Antibody Fv variants against a Burkholderia DUF6968 protein

The target was a DUF6968 family protein from the Burkholderia cepacia complex. The site comprised a helix, a neighbouring strand and a loop near the N-terminus.

Target sequence: MRKAPMNELRPISHNFSTLVASRNFEFFKDGVSSVILVEVGVPVQDVETIIDLDWRCPVRITDGKLIKVYCAIGVDSYQSLALAFRLVRNILEERAADRGGEIRFLESNSPENLYDC

Starting Fv: VH: EVQLVQSGAEVKKPGESLKISCKGSGYDFELFYIGWVRQMPGKGLEWMGMINPLNSKTYYSEKFKVQVTISADKSISTAYLQWSSLKASDTAMYYCARPIVDSPYALGYWGQGTLVTVSS VL: DIVMTQTPLSLSVTPGQPASISCRSSQSLLDSDGDNLLHWYLQKPGQSPQLLIYEASNRASGVPDRFSGSGSGTDFTLKISRVEAEDVGVYYCMQTIQRPFTFGQGTKVEIK

Computed backbone of the complex, before any changes:
């Protein structure tokens, strides 16, 4: 891999291509619910550092008409993927707080190992 | 609610050391860079650098690289800005800031600022 | 370093009238994904800066729709459709396409 000059490191890409996992979350406020779709994509090794390339794991979130891709950054594909699930939780909690509501997922299936690590 | 709370104002003499803090709460501290921004009296904003709290990788503006040390203690969700020997020219307001989730370097959450006054 | 140049440096506006602030960069701020990495902040008197616009044209959470951003590459504009008393302060643009990140020199907006 080519080492980038220190002052020309490229910004983080937000491309999303291949789906790994998805989940429908529910947002509740004042008796009204809506669906927030979260999609986690295949990690990609394209994040420039001074020495080498780090990994990004894309997370695409669809919330009504709004579609946005975020990235979790890790030193390898494993770490970036694990951090993606922490990032999902953080994003959903911040949005719920901003809107004054709560995030829910179906009680019958807890995602404890993916979100509670 | 995301909050960044900075340590209080400091009055120092040239040559003294100083470490100011920025405590993050209401979010997963390790997921986001913490940036430091200087504002000299009556002047504009200057980006000093940032830290990735997960791995303590730091990134400095060359202007500040040998002037300050940026660090973090993720176990207490706190970032630090530190001088080993203050100068009168270090008199300024210092802000810590965290990016919004929607853009990795757009600073959407700011501390209240720490005024550092260095005078003989 | 990328130099960010704001014009005007000072602006005196009658309440209810529009205002426009220009920001020009010494290099393109367009990334490979097609996003312009240019952000706008407002610092009200005695307060910390607050993010208004990110990536040239997206309003940050809680920012009134009278604020809008436009532009691409090296030329960017922040517009306030109807200036209100609470909009007084210093406006800054900031690029984050490359380190070190740099701010414009600021535009002070006052009510006439």
């Amino acid at each position: 891999m080519r080492k980038a000059p220190m002052n020309e490191l490229r910004p983080i890409s937000h491309n999303f291509s291949t789906l790994v996992a998805s989940r429908n979350f529910e947002f509740f406020k004042d008796g009204v619910s809506s669906v927030i779709l979260v999609e986690v994509g295949v990690p990609v090794q394209d994040v420039e550092t001074i020495i080498d390339l780090d990994w990004r794991c894309p997370v695409r979130i669809t919330d009504g008409k709004l579609i946005k891709v975020y990235c979790a950054i890790g030193v390898d594909s494993y770490q970036s993927l694990a951090l993606a699930f922490r990032l999902v939780r953080n994003i959903l909690e911040e949005r719920a707080a901003d809107r004054g509501g709560e995030i829910r997922f179906l009680e019958s299936n807890s995602p404890e190992n993916l979100y509670d690590c | 609610e995301v909050q960044l709370v900075q340590s209080g104002a400091e009055v120092k003499k040239p040559g003294e050391s100083l470490k100011i803090s920025c405590k993050g709460s209401g979010y997963d501290f390790e997921l986001f860079y913490i940036g430091w921004v200087r504002q000299m009296p009556g002047k504009g904003l200057e980006w000093m650098g940032m830290i990735n709290p997960l791995n303590s990788k730091t990134y400095y503006s060359e202007k500040f690289k040998v002037q300050v040390t940026i660090s973090a203690d993720k176990s207490i969700s706190t970032a630090y800005l530190q001088w080993s020997s203050l100068k009168a020219s270090d008199t300024a307001m210092y802000y810590c800031a965290r990016p919004i989730v929607d853009s990795p370097y757009a600073l959407g959450y700011w501390g209240q600022g720490t005024l550092v006054t260095v005078s003989s | 370093d990328i130099v960010m140049t704001q014009t005007p440096l000072s602006l005196s506006v009658t309440p209810g009238q529009p205002a426009s602030i220009s920001c020009r960069s010494s290099q393109s701020l367009l990334d490979s994904d097609g996003d312009n990495l240019l952000h706008w902040y407002l610092q009200k008197p005695g307060q910390s800066p607050q993010l208004l616009i990110y990536e040239a044209s997206n309003r940050a959470s809680g920012v009134p729709d009278r604020f809008s951003g436009s532009g691409s590459g090296t030329d960017f504009t922040l517009k306030i459709s109807r200036v209100e008393a609470e909009d007084v302060g210093v406006y800054y643009c900031m690029q984050t396409i490359q380190r070190p990140f740099t701010f414009g020199q600021g535009t002070k907006v006052e009510i006439k």

All structures and effects on binding described here were computed, not measured. Numbering is sequential along each chain; antibody residues are marked VH or VL, and unmarked residues are the target's.

In the starting model, CDR-H1 lay against the helix, CDR-H3 reached both helix and strand, and CDR-L1 and CDR-L3 met the loop. Each candidate was made from and compared with the reference, meaning the best design up to that point.

1. VH S56G removed a CDR-H2 side chain that had no steady contact with the target. Neither candidate nor reference was predicted to be the better binder, and serine was kept. Glycine made no lasting contact either, which probably explained the tie.

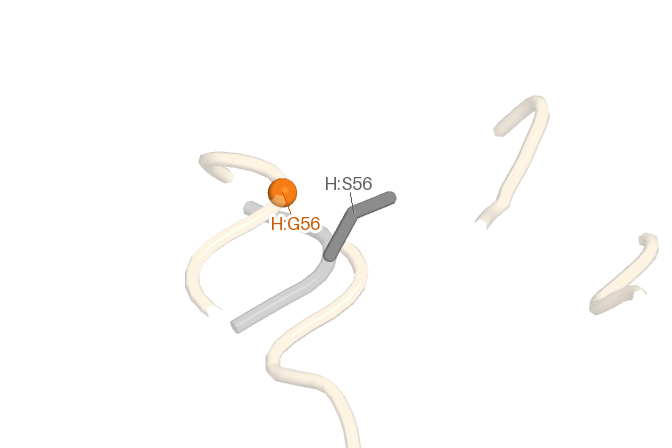
VH S56G, with the old side chain gray and the new orange; target residues, blue in close-ups, are too distant to appear here. Here and below, any dashes link polar atoms that lie close in one sampled model; a bond that most other predictions lack is treated as absent in the text.

2. VH F32H replaced a CDR-H1 phenylalanine that rested against N90 on the helix. Predicted affinity declined from the reference, which was retained. The candidate could not be placed on the target with confidence, so a poorer fit of the smaller, more polar ring was only an inference.

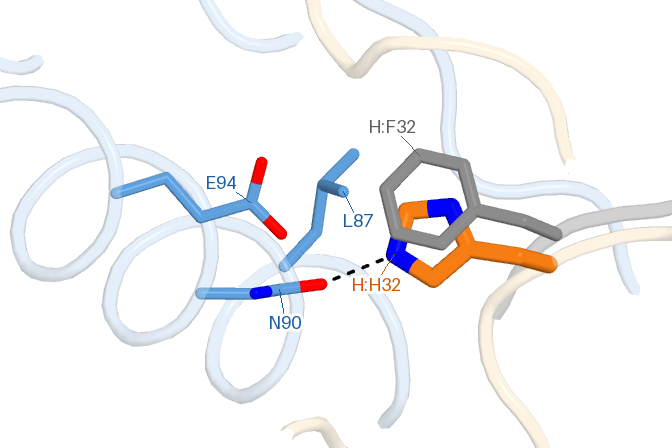
VH F32H with target residues L87, N90 and E94.

3. VL D33E lengthened a CDR-L1 aspartate that touched S13 and hydrogen-bonded to the backbone of H14. The mutation appeared to improve modelled binding, and the candidate became the reference. Glutamate kept the backbone bond while packing against and hydrogen-bonding to both S13 and H14. Its extra methylene probably brought the same charge within easier reach of the loop.

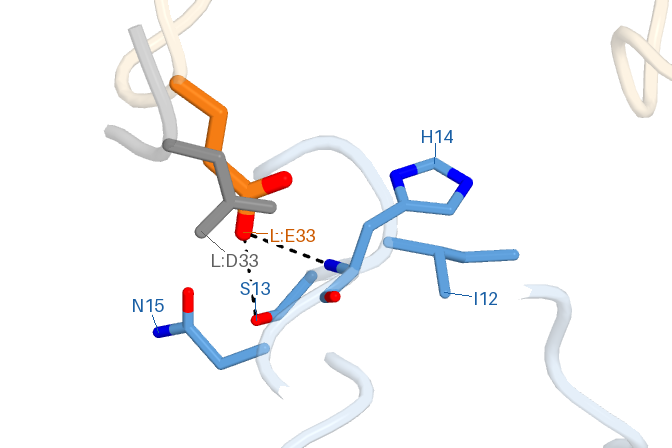
VL D33E with target residues I12, S13, H14 and N15.

4. VH F32L exchanged the ring lying against N90 for a branched aliphatic side chain. Of the two designs, the reference was predicted to bind far better, and it stayed. No reliable pose emerged for the candidate. Since leucine is also nonpolar, hydrophobicity alone seemed insufficient here.

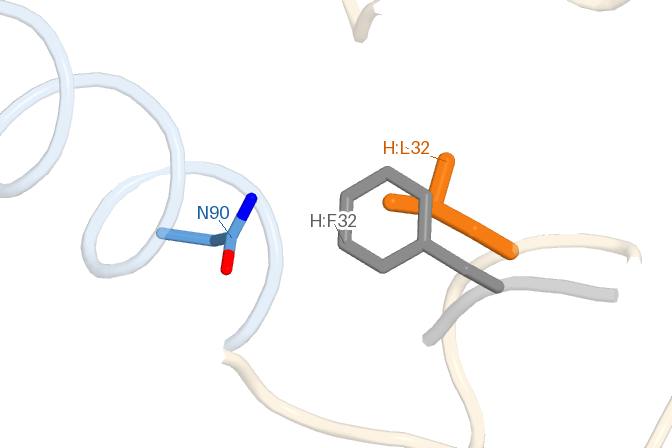
VH F32L with target residue N90.

5. VH F32N put a small amide in place of the same ring beside N90. Predicted affinity fell far below the reference, and the mutation was dropped. Again the pose was uncertain. Taken together, histidine, leucine and asparagine suggested a need for phenylalanine's broad, flat, nonpolar face.

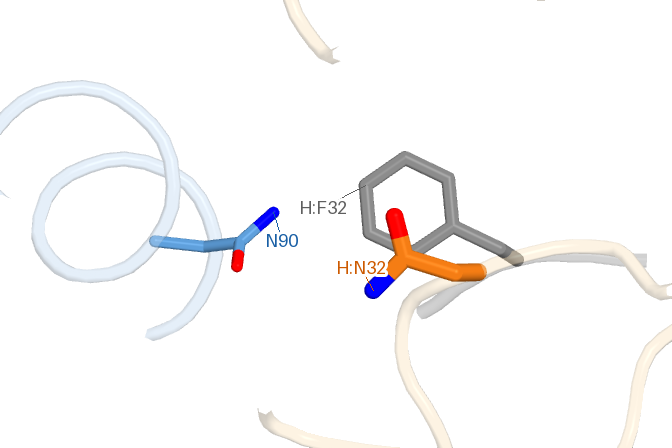
VH F32N with target residue N90.

6. VL R99V replaced a CDR-L3 arginine that only grazed N7 and L9. It appeared to improve computed binding greatly and was carried forward. Valine packed against L9, and its backbone hydrogen-bonded to that of N7. The pose shifted, bringing VH Y105 and VL F101 onto L9, while VH L54 left Q79 and VL E33 lost its newer hydrogen bonds to S13 and H14. A compact nonpolar residue probably let a hydrophobic cluster close around L9, outweighing those losses.

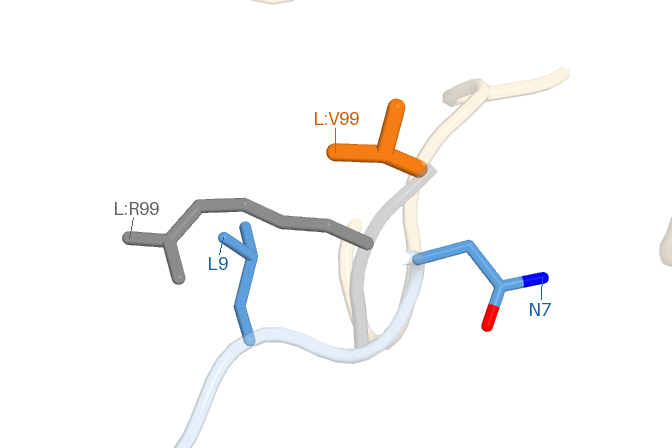
VL R99V with target residues N7 and L9.

7. VH R98H changed the CDR-H3 arginine that formed a salt bridge with E94. The reference was by far the better predicted binder and was kept. Histidine, shorter and mostly uncharged, held no steady contact. In a shifted pose, VH V2 left E94, VH Y105 left L9, and the backbone hydrogen bond between VH D28 and N90 broke. New CDR-H2 contacts with D52, V75 and Q79 apparently could not compensate.

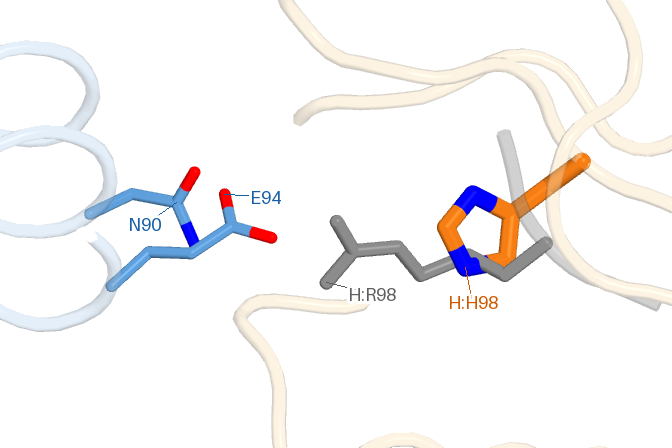
VH R98H with target residues N90 and E94.

8. VH D28G removed a CDR-H1 aspartate that had a salt bridge with R86 and a backbone hydrogen bond to N90. Expected affinity dropped steeply, leaving the reference in place. Glycine barely reached either residue, and VH L31 lost N90 while gaining L83. The missing charge pair was the likely cause, perhaps compounded by a more flexible loop.

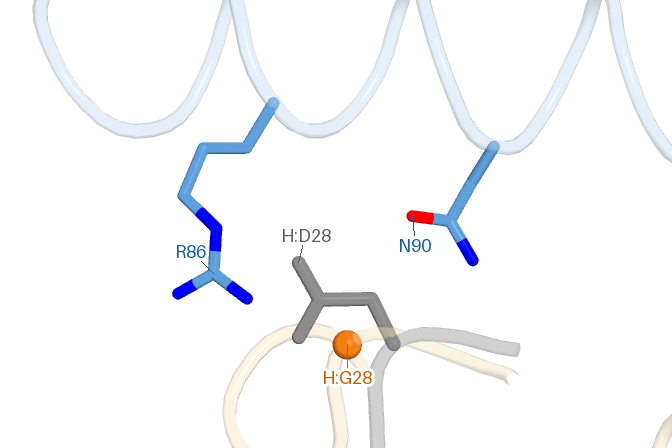
VH D28G with target residues R86 and N90.

9. VL S61H enlarged a CDR-L2 serine that only brushed D98. It appeared to have essentially no effect on predicted binding and was not adopted. Histidine packed against D98, and VL V99 gained packing with N7, but these additions at the edges of the site seemed to be worth little.

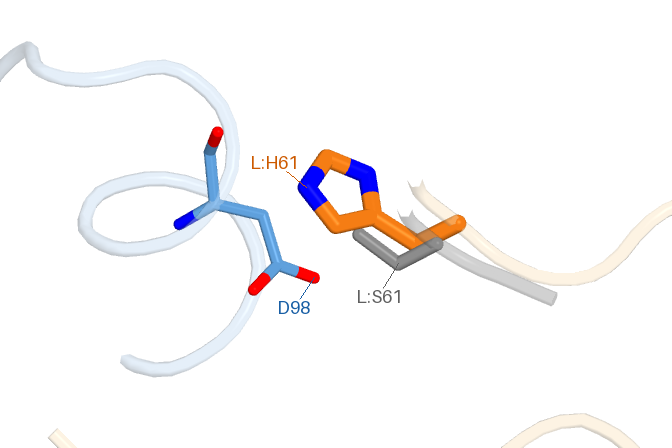
VL S61H with target residue D98.

10. VH R98K + VL D35S altered the arginine paired with E94 and a CDR-L1 aspartate in faint contact with H14. Between candidate and reference, the prediction strongly favored the reference, which stood. Neither new residue engaged the target steadily. VH V2 again left E94, and the backbone hydrogen bonds at N90 and N7 were lost. The mutations were not separated, but the resemblance to VH R98H suggested that positive charge could not substitute for arginine's reach and geometry.

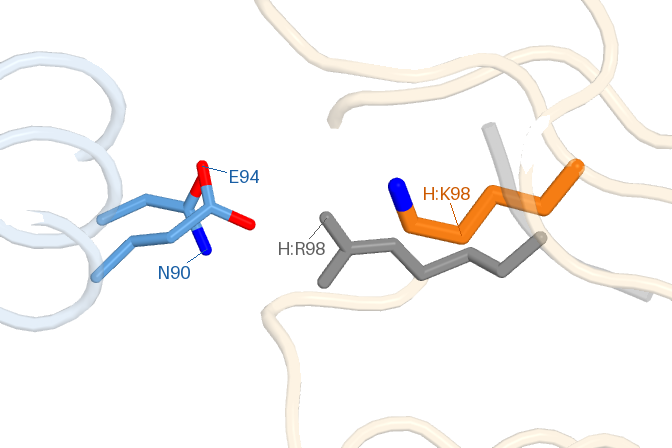
VH R98K with target residues N90 and E94.

11. VH L31Q put a polar side chain where a CDR-H1 leucine nestled against R86, L87 and N90. It appeared to impair modelled binding severely, so leucine stayed. Glutamine touched L83 and L87 and hydrogen-bonded to the L83 backbone, but no longer lay against R86 or N90. The new bond probably did not repay the lost packing and the cost of burying an amide.

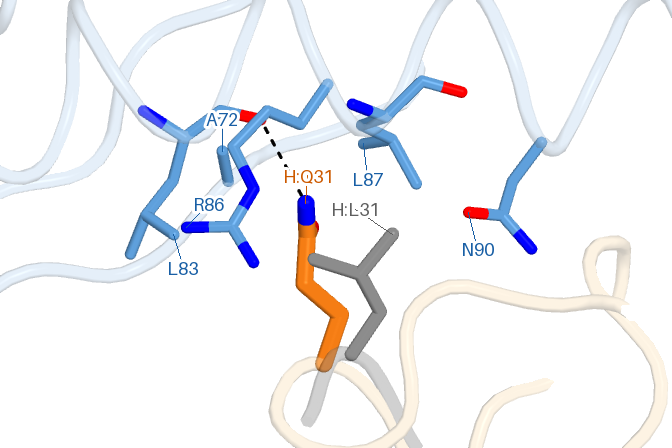
VH L31Q with target residues A72, L83, R86, L87 and N90.

12. VH L31W placed a large aromatic residue at the same contact with R86, L87 and N90. Predicted affinity declined sharply, and the reference was unchanged. With no dependable pose, crowding against the helix was only a plausible explanation. Alongside glutamine, the result suggested that both size and nonpolar character mattered.

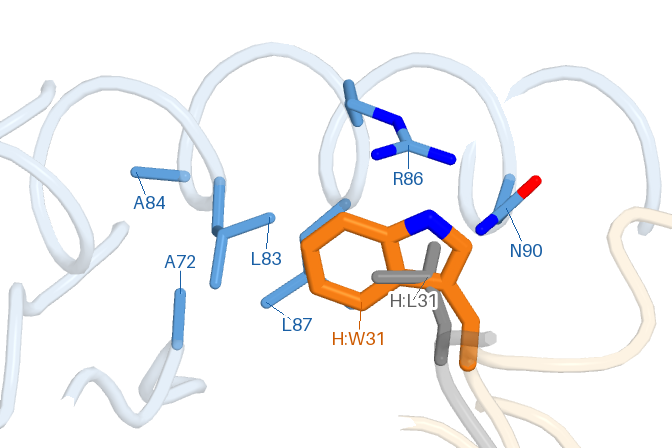
VH L31W with target residues A72, L83, A84, R86, L87 and N90.

13. VL E33D + VL V99S changed residues facing the loop. The glutamate lay along P11, I12 and S13 and bonded to the H14 backbone, while the valine packed against L9 and shared a backbone bond with N7. The pair appeared to weaken computed binding and was set aside. Aspartate kept only the H14 bond; serine touched L9 and bonded to its backbone instead of N7's. The pose moved, adding VH W47 and VH Y59 at L9 but breaking the bond from VH Y109 to E94. Shorter reach and reduced hydrophobicity could each have contributed.

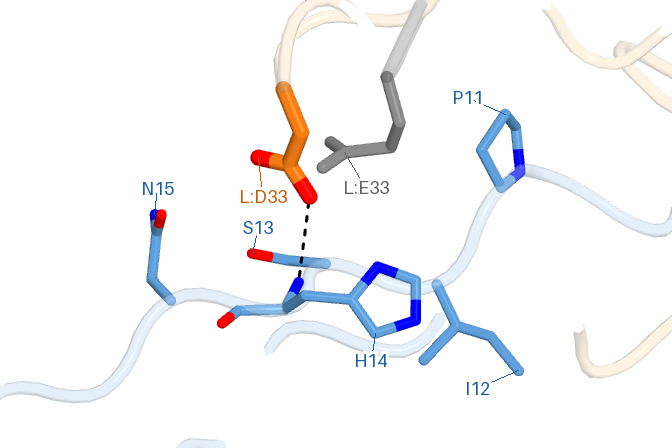
VL E33D with target residues P11, I12, S13, H14 and N15.

14. VL S32Y replaced a CDR-L1 serine that scarcely touched P11. Of the two, the reference was expected to bind much better, and it was retained. Tyrosine packed against P11 and hydrogen-bonded to the backbones of P11 and S13, and VL E33 regained its bonds to S13 and H14. VH Y105, however, lost L9. That loss may have mattered, but the contacts did not readily explain so large a decline.

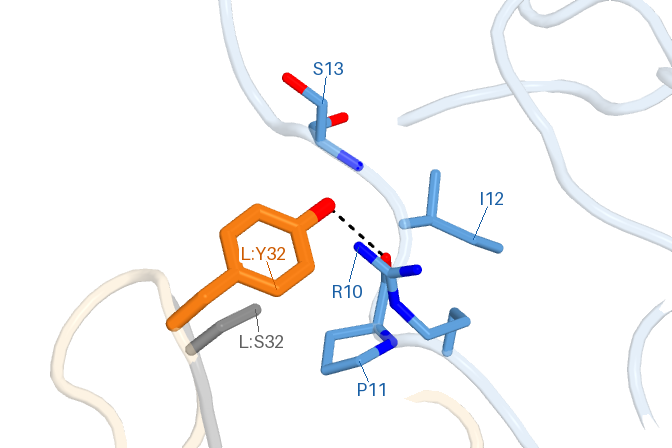
VL S32Y with target residues R10, P11, I12 and S13.

15. VH N55D + VH K57E made CDR-H2 more acidic. Neither old residue had a steady target contact in the reference, although the lysine had paired with D54 in the starting model. Predicted affinity improved, and both mutations entered the reference. The new residues made no lasting contacts either, leaving the gain unexplained. Longer-range electrostatics may have played a part, and neither mutation could be credited alone.

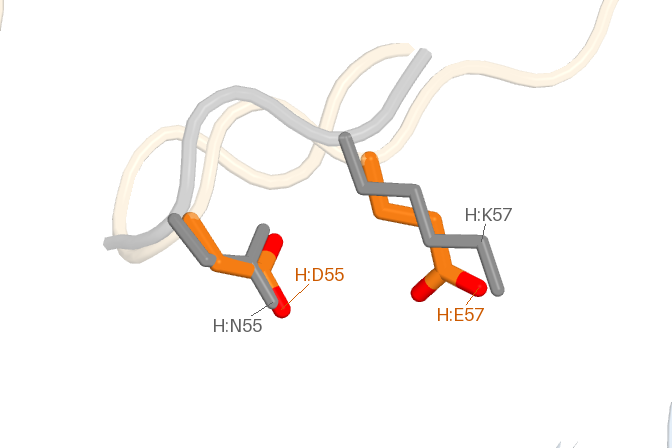
VH N55D + VH K57E, with no target residue near enough to be drawn.

16. VL Q98R added a positive charge where a CDR-L3 glutamine lightly touched N7. It appeared to leave modelled binding about the same, and glutamine was kept. Arginine only skimmed E8, apparently too loosely to form a useful salt bridge.

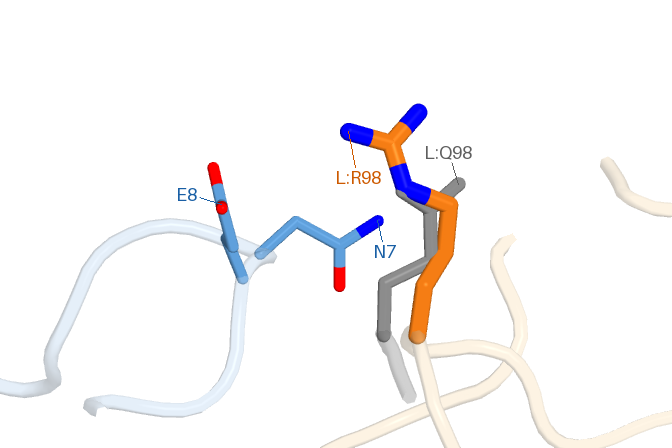
VL Q98R with target residues N7 and E8.

The best design overall was candidate 15, carrying VH N55D + VH K57E + VL D33E + VL R99V. It was predicted to bind far better than the starting Fv, with a confidently modelled interface.

Final Fv: VH: EVQLVQSGAEVKKPGESLKISCKGSGYDFELFYIGWVRQMPGKGLEWMGMINPLDSETYYSEKFKVQVTISADKSISTAYLQWSSLKASDTAMYYCARPIVDSPYALGYWGQGTLVTVSS VL: DIVMTQTPLSLSVTPGQPASISCRSSQSLLDSEGDNLLHWYLQKPGQSPQLLIYEASNRASGVPDRFSGSGSGTDFTLKISRVEAEDVGVYYCMQTIQVPFTFGQGTKVEIK

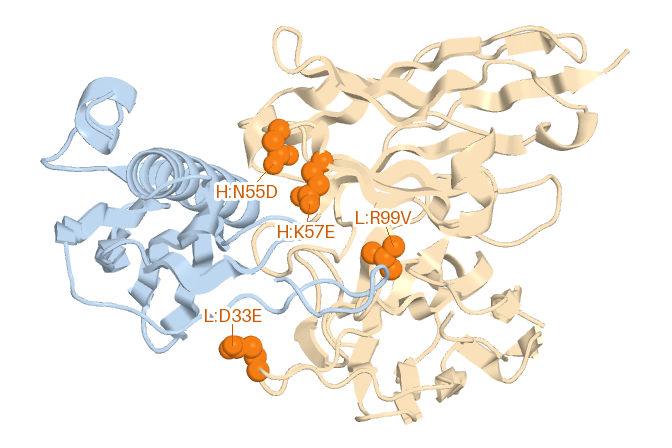
The final complex, with the target pale blue, the Fv pale orange and side chains that differ from the start as orange spheres.

Along the helix, the predictions favored aspartate at VH 28 facing R86, a medium-sized nonpolar leucine at VH 31, phenylalanine at VH 32 against N90, and arginine at VH 98 facing E94. Every candidate that altered one of these ranked lower. The final model also paired VH E30 with R86, packed VH V101 against Y70 and I91, and bonded VH D102 to K68 and Y70, although those positions were never varied.

At the loop, the predictions favored a compact hydrophobic valine at VL 99, joining VH Y105 and VL F101 around L9. Glutamate was preferred to aspartate at VL 33, though it was not among the final model's steady contacts. The acidic pair at VH 55 and VH 57 was also favored without direct contact.

The predictions argued against disturbing the salt bridges to R86 and E94, placing a polar or oversized residue at VH 31, or putting tyrosine at VL 32. Added hydrogen bonds and peripheral contacts did not by themselves bring better predicted binding; the favored design held both the helix and the cluster around L9.